The site on this putative bacterial pterin-4-alpha-carbinolamine dehydratase poses a problem of mixed chemistry. Its helices expose hydrophobic side chains among glutamates, lysines and glutamines, so a binder has to cover nonpolar surface without leaving buried polar groups unpaired. The binder here is a nanobody, numbered sequentially along its chain, as is the target. All structures and outcomes below are predictions from a structural model, plausible but untested by experiment.

Target sequence: MHQRLNSTEIDQGLKQLHNWTLDAHNASIHNEWEFDSFKSAMRFFLKIGELAEKLDHHPELLSNFRHIKIRLMTHDAYGLTCKDFELAIEIDQLIKQEFSAHLS

Starting nanobody: QVQLQESGGGLVQPGGSLRLSCAASGTDISGLALGWYRQAPGKERELVASIFTLDVTLYAESVEGRFTISRDNVKNTLYLQMNSLKPEDTAMYYCRDLNTNSWGQGTQVTVSS

Predicted starting complex, target first:
């Protein structure tokens, strides 16, 4: 059973992230990106799949052409856990390290 | 089931340094998400630093640049290196497994001239 984060822990985590938005019920965080090409968007999508498998934690991952949306939540905890924040941190680092030049 | 024991606290002057240790037993810490919390008198316990399963770290704004979390998988020990200490860092410091509610017993840090 994963421990649900309290509002203070969520706020601390969000300040360390780039452009992630907390929903109105403090139950999920989300972000989105526009890529310069469909190929770049699909490469990002596949890299997210690899991260999700490595961390054994899977996002809501939506693709519309060059637009990618990600929402993170821990279903069994009915909210956010440290697994959500670890995946979000890894996604931010992936963007910074490999995809920043491919964003519109 | 990890068992955690903090040490290394003490009295230190402002500007000084301390290194806290959190010895773990019962399981390997490699692959755990671990954190340091602190609680000052009359305040709620707050997360100070965390290290996640892939060794990514986060810090509270109040300690960023001054504190460093790390782990030594051979010694099965989590560390908090605290530099440039301030009186407001005075608190009981706890280590914790972030996925399970497993806590250490705490070690006192007092920053005072």
């Amino acid at each position: 059973m994963h421990q649900r984060l309290n509002s203070t822990e969520i706020d601390q985590g969000l300040k360390q992230l780039h452009n992630w938005t907390l929903d109105a019920h403090n139950a999920s965080i989300h972000n989105e990106w526009e890529f310069d090409s469909f190929k770049s968007a699909m490469r990002f999508f596949l890299k997210i799949g690899e991260l999700a498998e490595k961390l054994d934690h899977h996002p809501e991952l939506l693709s519309n052409f060059r637009h990618i949306k990600i929402r993170l939540m821990t279903h069994d905890a009915y909210g956010l856990t440290c697994k959500d924040f670890e995946l979000a941190i890894e996604i931010d680092q992936l963007i910074k390290q490999e995809f920043s030049a491919h964003l519109s | 089931q990890v068992q955690l024991q903090e040490s290394g606290g003490g009295l230190v002057q402002p500007g000084g340094s301390l290194r806290l240790s959190c010895a773990a037993s019962g399981t390997d810490i490699s692959g755990l998400a671990l954190g340091w919390y602190r609680q000052a008198p009359g305040k709620e316990r707050e997360l100070v630093a965390s290290i996640f399963t892939l060794d990514v770290t986060l810090y509270a704004e109040s300690v960023e640049g001054r504190f460093t979390i790390s782990r030594d998988n051979v010694k099965n020990t989590l560390y908090l290196q605290m530099n440039s200490l301030k009186p407001e860092d005075t608190a009981m410091y706890y280590c914790r497994d972030l996925n399970t509610n497993s806590w250490g017993q705490g070690t006192q840090v007092t920053v005072s001239s």

At the start, CDR2 residues Phe52, Thr53, Leu54, Val56 and Leu58 cover the surface around target Glu86 and Ile89. Binder Tyr37 and Arg96 engage target Glu9, and binder Leu98 rests on target Cys82. Each candidate carries mutations in the nanobody and is compared with the parent, the best design so far.

## Candidate 1

Thr53His with Asn101Gln ranks far worse than the starting design, which remains the parent. In CDR2, Thr53 hydrogen-bonds to target Glu86 through both backbone and side chain, while Asn101 in CDR3 only grazes target Gln3. The candidate has no reliable bound structure, possibly because histidine cannot reproduce the bond made by threonine's hydroxyl.

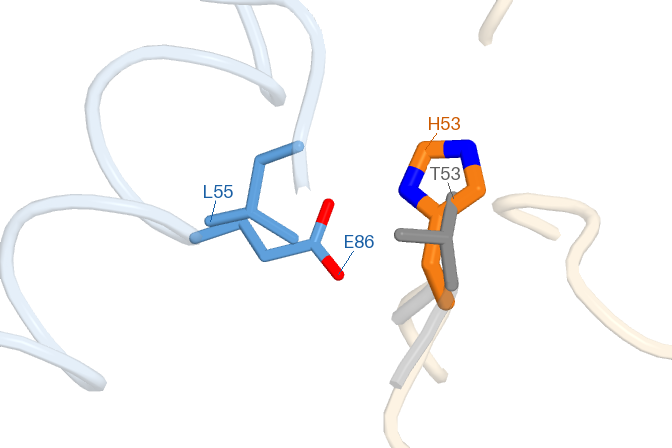
Thr53His is shown near target Leu55 and Glu86, with the old side chain gray, the new one orange and target residues blue. Throughout, dashed lines are the polar contacts of just the one model drawn; the description keeps to bonds found in a majority of the models.

## Candidate 2

With Thr53Leu and Asn99Lys, predicted binding is greatly reduced, and the nanobody cannot be placed with confidence. Leucine has no hydroxyl for target Glu86. Lysine brings a positive charge to a CDR3 position that lightly touches the target's N-terminus and Lys83. Either change could contribute.

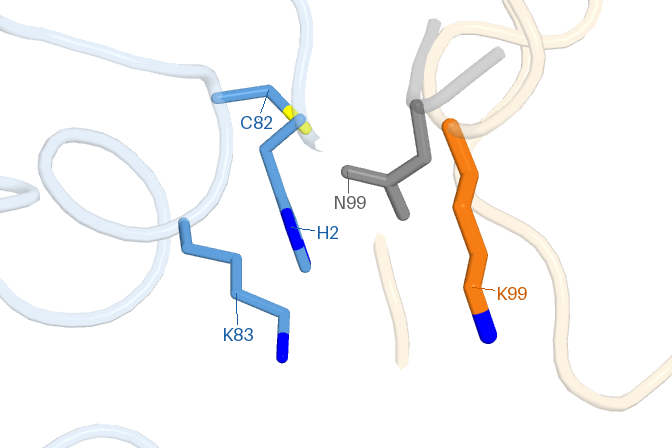
Asn99Lys is overlaid on the parent's pose beside target His2, Cys82 and Lys83.

## Candidate 3

Val56Ser with Leu58Met ranks far better and becomes the parent. Binder Val56 lay against target Ile89 and Glu90, whereas serine hydrogen-bonds to Glu90. Methionine keeps leucine's contacts with target Gln16 and Ile89 and also reaches Gly13 and Leu17. A hydroxyl plausibly suits the carboxylate, and a longer, flexible chain the space between helices, but their contributions are not separated.

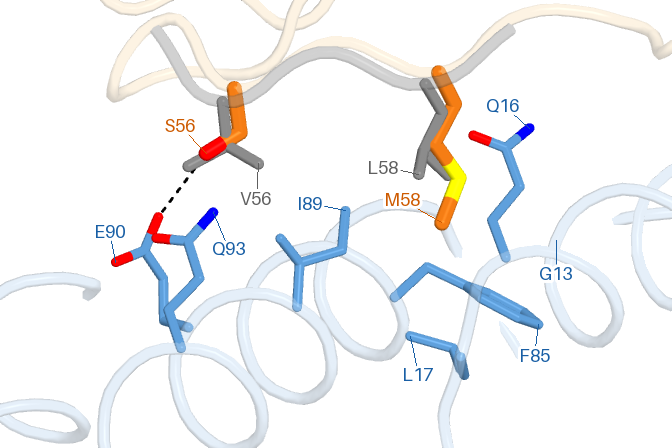
Leu58Met and Val56Ser are shown with target Gly13, Gln16, Leu17, Ile89 and Glu90.

## Candidate 4

Phe52Ile with Asn101Asp underperforms by a wide margin in silico. The parent's Phe52 ring covers target Cys82, Glu86 and Ile89, and the candidate yields no dependable pose. Since binder Asn101 is peripheral, loss of the broad aromatic surface is the likelier cause.

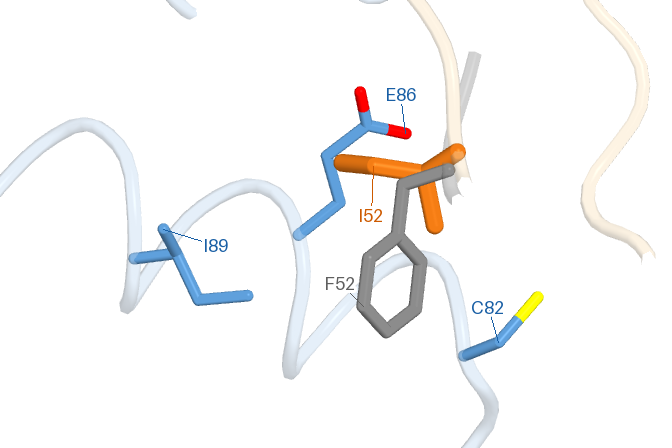
Phe52Ile is superimposed on the parent's pose with target Cys82, Glu86 and Ile89.

## Candidate 5

Leu54Lys and Leu98Tyr together reduce predicted binding. The new CDR2 lysine still touches target Lys54 and Leu55 but not Glu90, and tyrosine takes leucine's place on target Cys82. Despite new contacts with the target's N-terminus and Phe85, binder Ser56 loses its bond to target Glu90, and binder Met58 leaves target Leu17. Repulsion between the facing lysines may play a part.

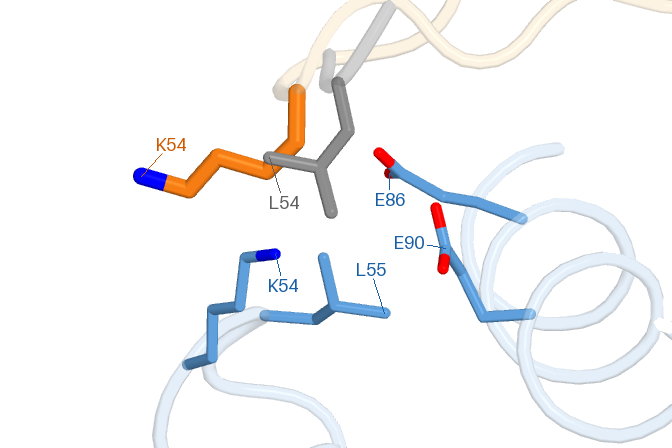
Binder Leu54Lys is shown with target Lys54, Leu55, Glu86 and Glu90.

## Candidate 6

Leu54Ala with Leu98Ala ranks far worse and gives no trustworthy complex. In the parent, Leu54 lies against target Lys54, Leu55 and Glu90, and Leu98 against target Cys82. Trimming both leucines to methyl groups probably removes too much hydrophobic packing.

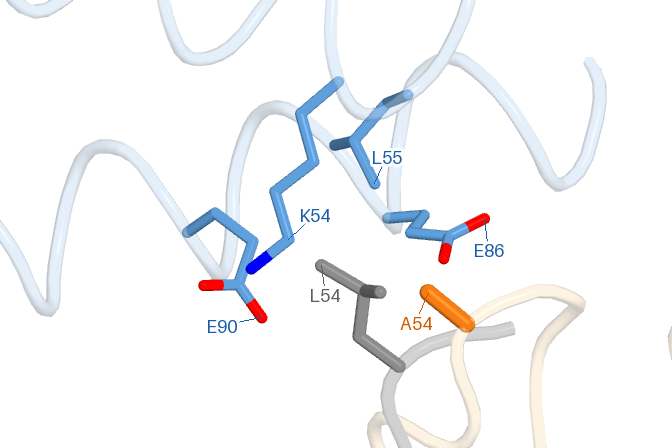
Binder Leu54Ala appears beside target Lys54, Leu55, Glu86 and Glu90.

## Candidate 7

The pairing of Thr57Ile and Asn99Gly underperforms the parent in silico. Binder position 57 loses a faint contact with target Gln16, and position 99 a faint one with target Lys83. These small differences do not explain the result, although glycine may make CDR3 more flexible.

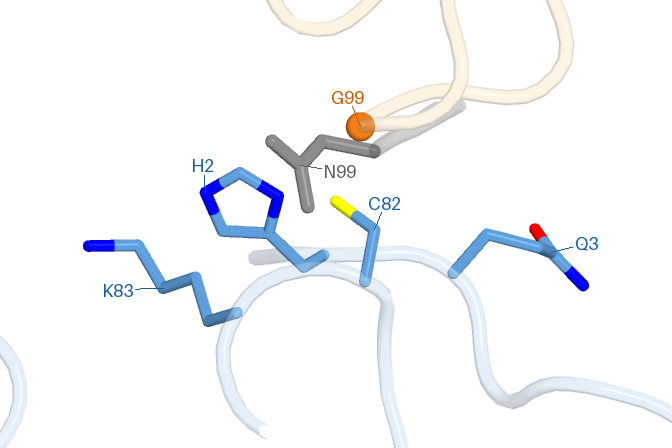
Asn99Gly is drawn with target His2, Gln3, Cys82 and Lys83.

## Candidate 8

With Ala33Ile and Asp55Gly, predicted binding is improved, and both mutations are carried forward. In CDR1, Ala33 scarcely reached target Cys82, whereas isoleucine packs against Cys82, Lys83 and Glu86. Binder position 55 has no stable contact before or after.

Elsewhere, binder Phe52, Ser56 and Asn99 gain contacts with target Phe85, Gln93 and His2, respectively, while binder Leu54 loses its backbone bond to target Glu86. Isoleucine probably fills a gap, though glycine could also help by removing a negative charge or easing the CDR2 turn.

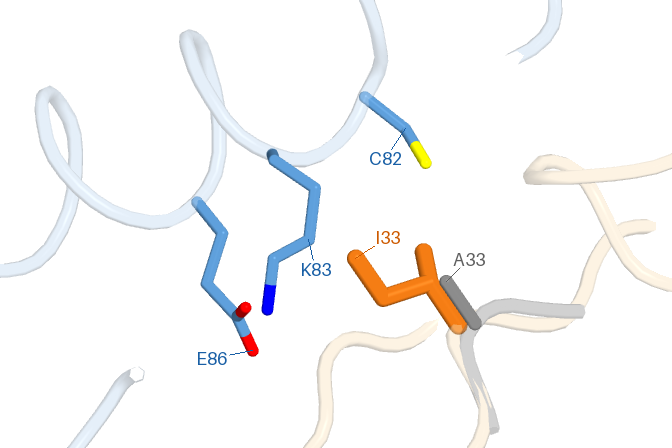
Ala33Ile is shown with target Cys82, Lys83 and Glu86.

## Candidate 9

Phe52Glu with Asn101Phe ranks far worse, and its binding mode is unresolved. Glutamate replaces a ring that now touches target Cys82, Phe85, Glu86 and Ile89, and would probably both sacrifice packing and repel Glu86. The effect of phenylalanine at the interface edge is unknown.

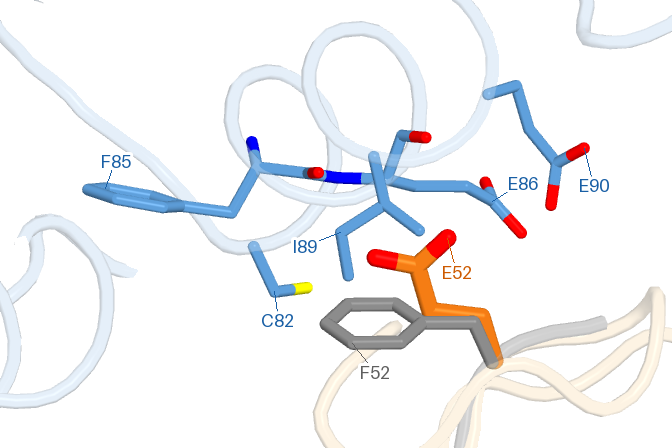
Phe52Glu is overlaid on the parent's pose among target Cys82, Phe85, Glu86 and Ile89.

## Candidate 10

Ile29Phe with Asn99Asp outperforms the parent in silico and replaces it. Like the asparagine before it, Asp99 hydrogen-bonds to target His2, pairs its backbone with that of target Gln3 and touches target Cys82. It adds packing against target Lys83, whose positive charge may favor an acid. Binder position 29 makes no persistent contact in either form, so any effect there is presumably indirect.

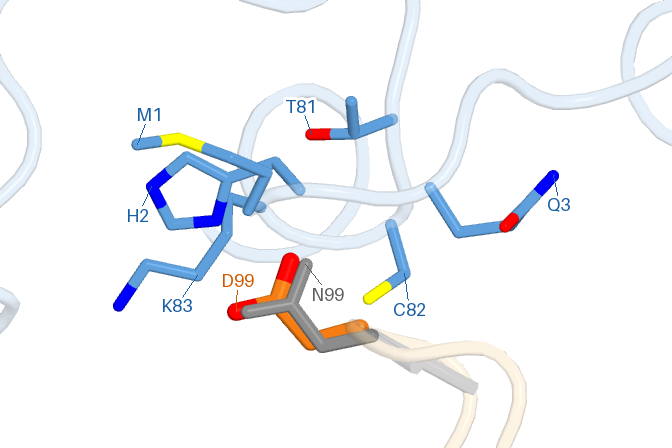
Asn99Asp is shown with target Met1, His2, Gln3, Cys82 and Lys83.

## Candidate 11

Tyr59Phe and Arg96Lys leave predicted binding essentially unchanged, so the parent is kept. Binder position 59 bonds to target Gln16 through its backbone, which needs no phenolic hydroxyl. Binder position 96 trades a salt bridge with target Glu9 for a hydrogen bond to target Gln3, apparently at little net cost.

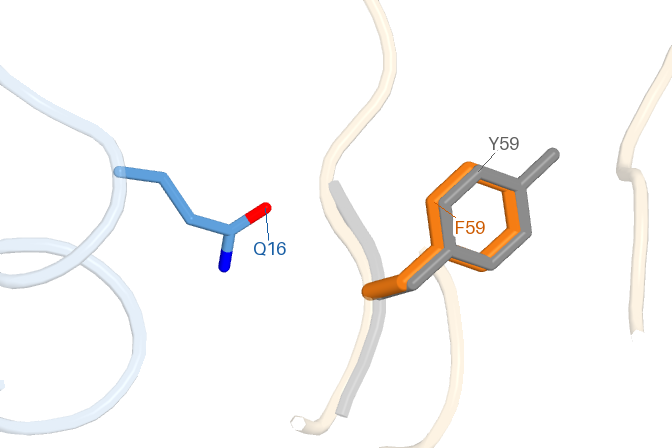
Tyr59Phe is drawn beside target Gln16.

## Candidate 12

Phe52Tyr with Thr57Phe ranks worse. The ring at position 52 keeps target Glu86 but exchanges Phe85 for Ile89, and binder Phe57 finds no lasting contact. Neighboring residues also lose interactions, including the bond from binder Tyr59 to target Gln16. The added bulk at either position may shift CDR2.

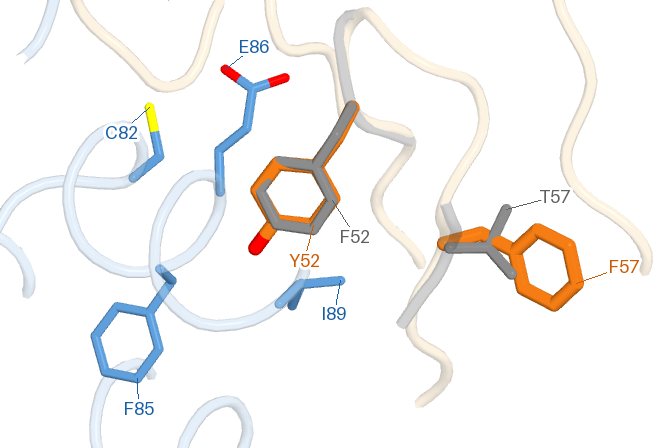
Phe52Tyr and Thr57Phe appear with target Cys82, Phe85, Glu86 and Ile89.

## Candidate 13

For Thr53Val with Thr57Ser, predicted binding is reduced. Valine, close to threonine in shape, retains the packing and backbone bond to target Glu86 but loses the side-chain hydrogen bond. Binder Ser57 brushes target Gln16 and Ile89 as threonine did, which points to the missing hydroxyl at position 53 as the probable cause.

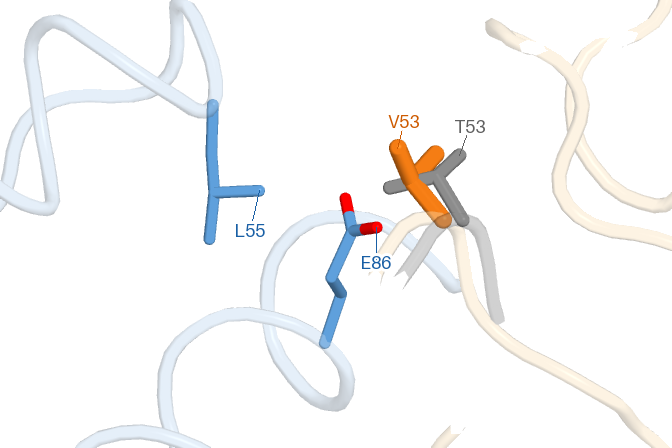
Thr53Val is shown with target Leu55 and Glu86.

## Candidate 14

Ile33Ala with Leu98Phe underperforms heavily in silico. Alanine keeps target Cys82 but no longer reaches Lys83 or Glu86. Binder Phe98 stays on Cys82, while neighboring Asp99 loses its contact there and its backbone bond to target Gln3. The pair may reopen a gap under CDR1 while crowding CDR3.

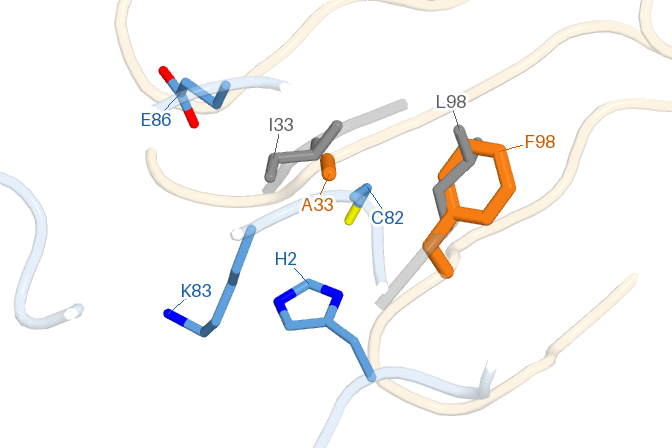
Ile33Ala and Leu98Phe are drawn with target His2, Cys82, Lys83 and Glu86.

## Candidate 15

Combining Thr53Leu and Met58Leu gives a candidate that ranks worse. Binder Leu53 fits against target Glu86 but lacks the side-chain hydrogen bond, and binder Leu58 falls short of target Gly13 and Leu17. The bond from binder Tyr59 to target Gln16 also disappears. Both mutations plausibly carry a cost.

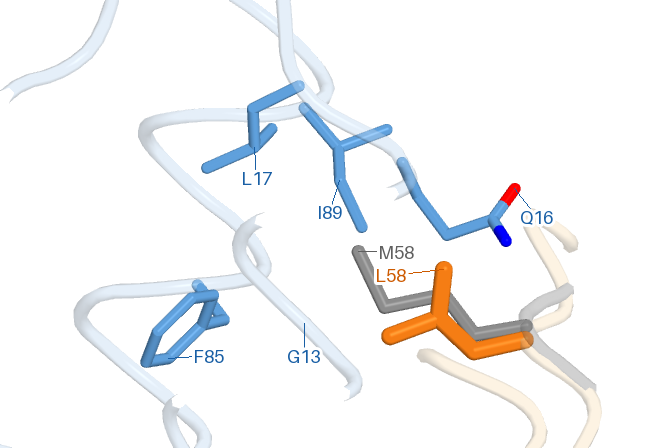
Met58Leu is shown with target Gly13, Gln16, Leu17, Phe85 and Ile89.

## Candidate 16

Ile33Ala and Met58Leu, both reversions to starting residues, reduce predicted binding. Alanine gives up target Lys83 and Glu86, and leucine gives up target Gly13 and Leu17. The drop is smaller than for candidate 14, which shares Ile33Ala, suggesting that Leu98Phe is the more damaging partner.

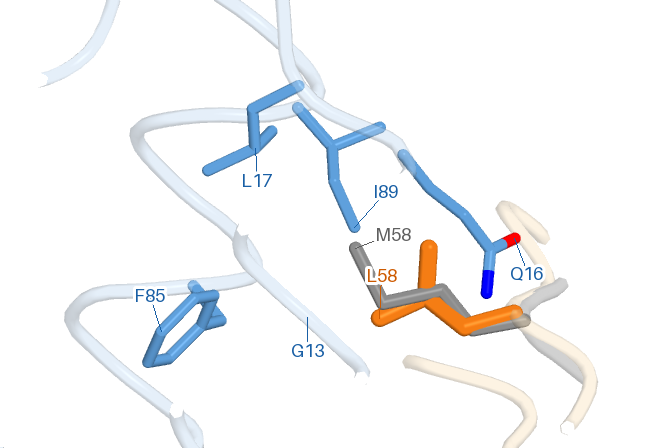
Met58Leu appears among target Gly13, Gln16, Leu17, Phe85 and Ile89.

## Candidate 17

Ser56Thr with Tyr59Ile ranks about level with the parent and is not adopted. Threonine preserves serine's hydrogen bond to target Glu90 and its packing against target Ile89. Isoleucine maintains the backbone bond to target Gln16, so binder position 59 appears not to need a ring.

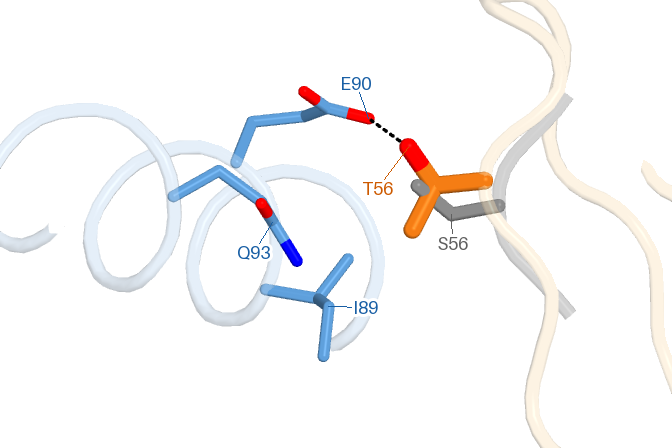
Ser56Thr is drawn with target Ile89, Glu90 and Gln93.

## Candidate 18

With Phe52Leu and Leu98Phe, predicted binding is sharply reduced. Binder Leu52 holds target Glu86 but loses Phe85, while binder Phe98 remains on target Cys82. Framework residues Tyr37 and Leu47 lose their hydrogen bonds to target Glu9 and Gln12, suggesting that the whole nanobody sits differently.

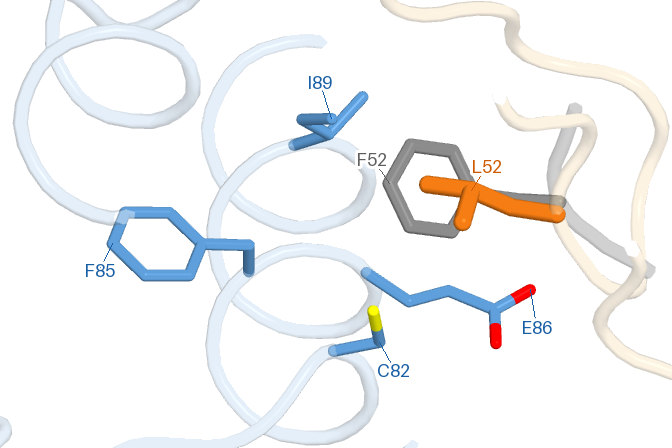
Phe52Leu is shown with target Cys82, Phe85, Glu86 and Ile89.

## Candidate 19

Phe52Ile with Ser56Tyr ranks far worse, and no convincing complex emerges. The mutations remove the ring that meets target Phe85 and Glu86 and put a bulky residue where serine bonded to target Glu90. The result echoes candidate 4, although Phe52Ile is never tested alone.

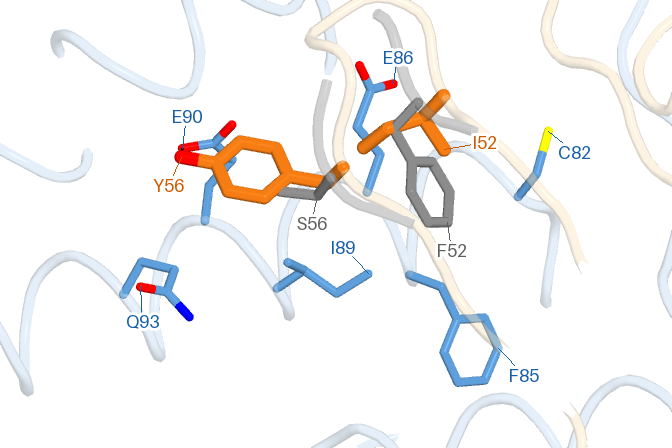
Ser56Tyr and Phe52Ile appear with target Phe85, Glu86, Ile89, Glu90 and Gln93.

## The best design

Candidate 10 is the best overall and ranks far better than the start, with a confidently predicted interface. It carries Ile29Phe, Ala33Ile, Asp55Gly, Val56Ser, Leu58Met and Asn99Asp.

Final sequence: QVQLQESGGGLVQPGGSLRLSCAASGTDFSGLILGWYRQAPGKERELVASIFTLGSTMYAESVEGRFTISRDNVKNTLYLQMNSLKPEDTAMYYCRDLDTNSWGQGTQVTVSS

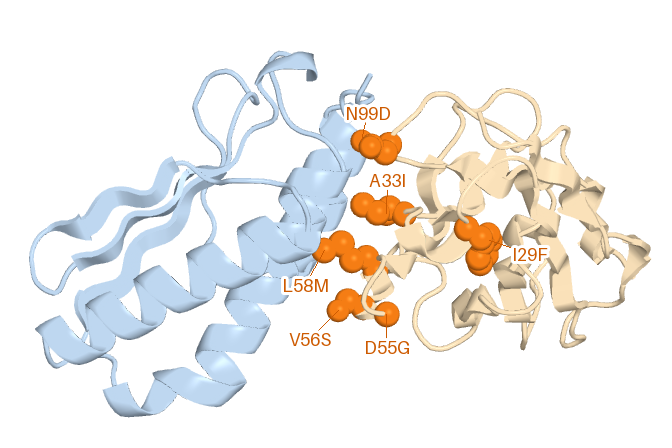
The final complex shows the target in pale blue, the nanobody in pale orange and the mutated side chains as orange spheres.

## What the target favors

The predictions favor hydrophobic packing interleaved with small hydrogen-bond donors. On the binder, Phe52 covers target Phe85 and Glu86, Ile33 and Leu98 meet target Cys82, Leu54 lies against target Lys54 and Leu55, and Met58 reaches target Gly13 and Leu17. The target's Glu86 pairs with the hydroxyl of binder Thr53, and its Glu90 with serine or threonine at position 56. Binder Asp99 suits the patch at target His2 and Lys83. Framework Tyr37, Leu47 and Glu61 add polar contacts with target Glu9, Gln12 and Lys15, while binder positions 59 and 96 tolerate some variation.

Because mutations come in pairs, these individual preferences are inferences. With that caveat, the predictions disfavor replacing binder Phe52, removing the hydroxyl at 53, shortening the side chains at 33, 54 or 58, putting alanine or an aromatic ring at 98, and placing lysine at 54 or 99 beside the target's own lysines.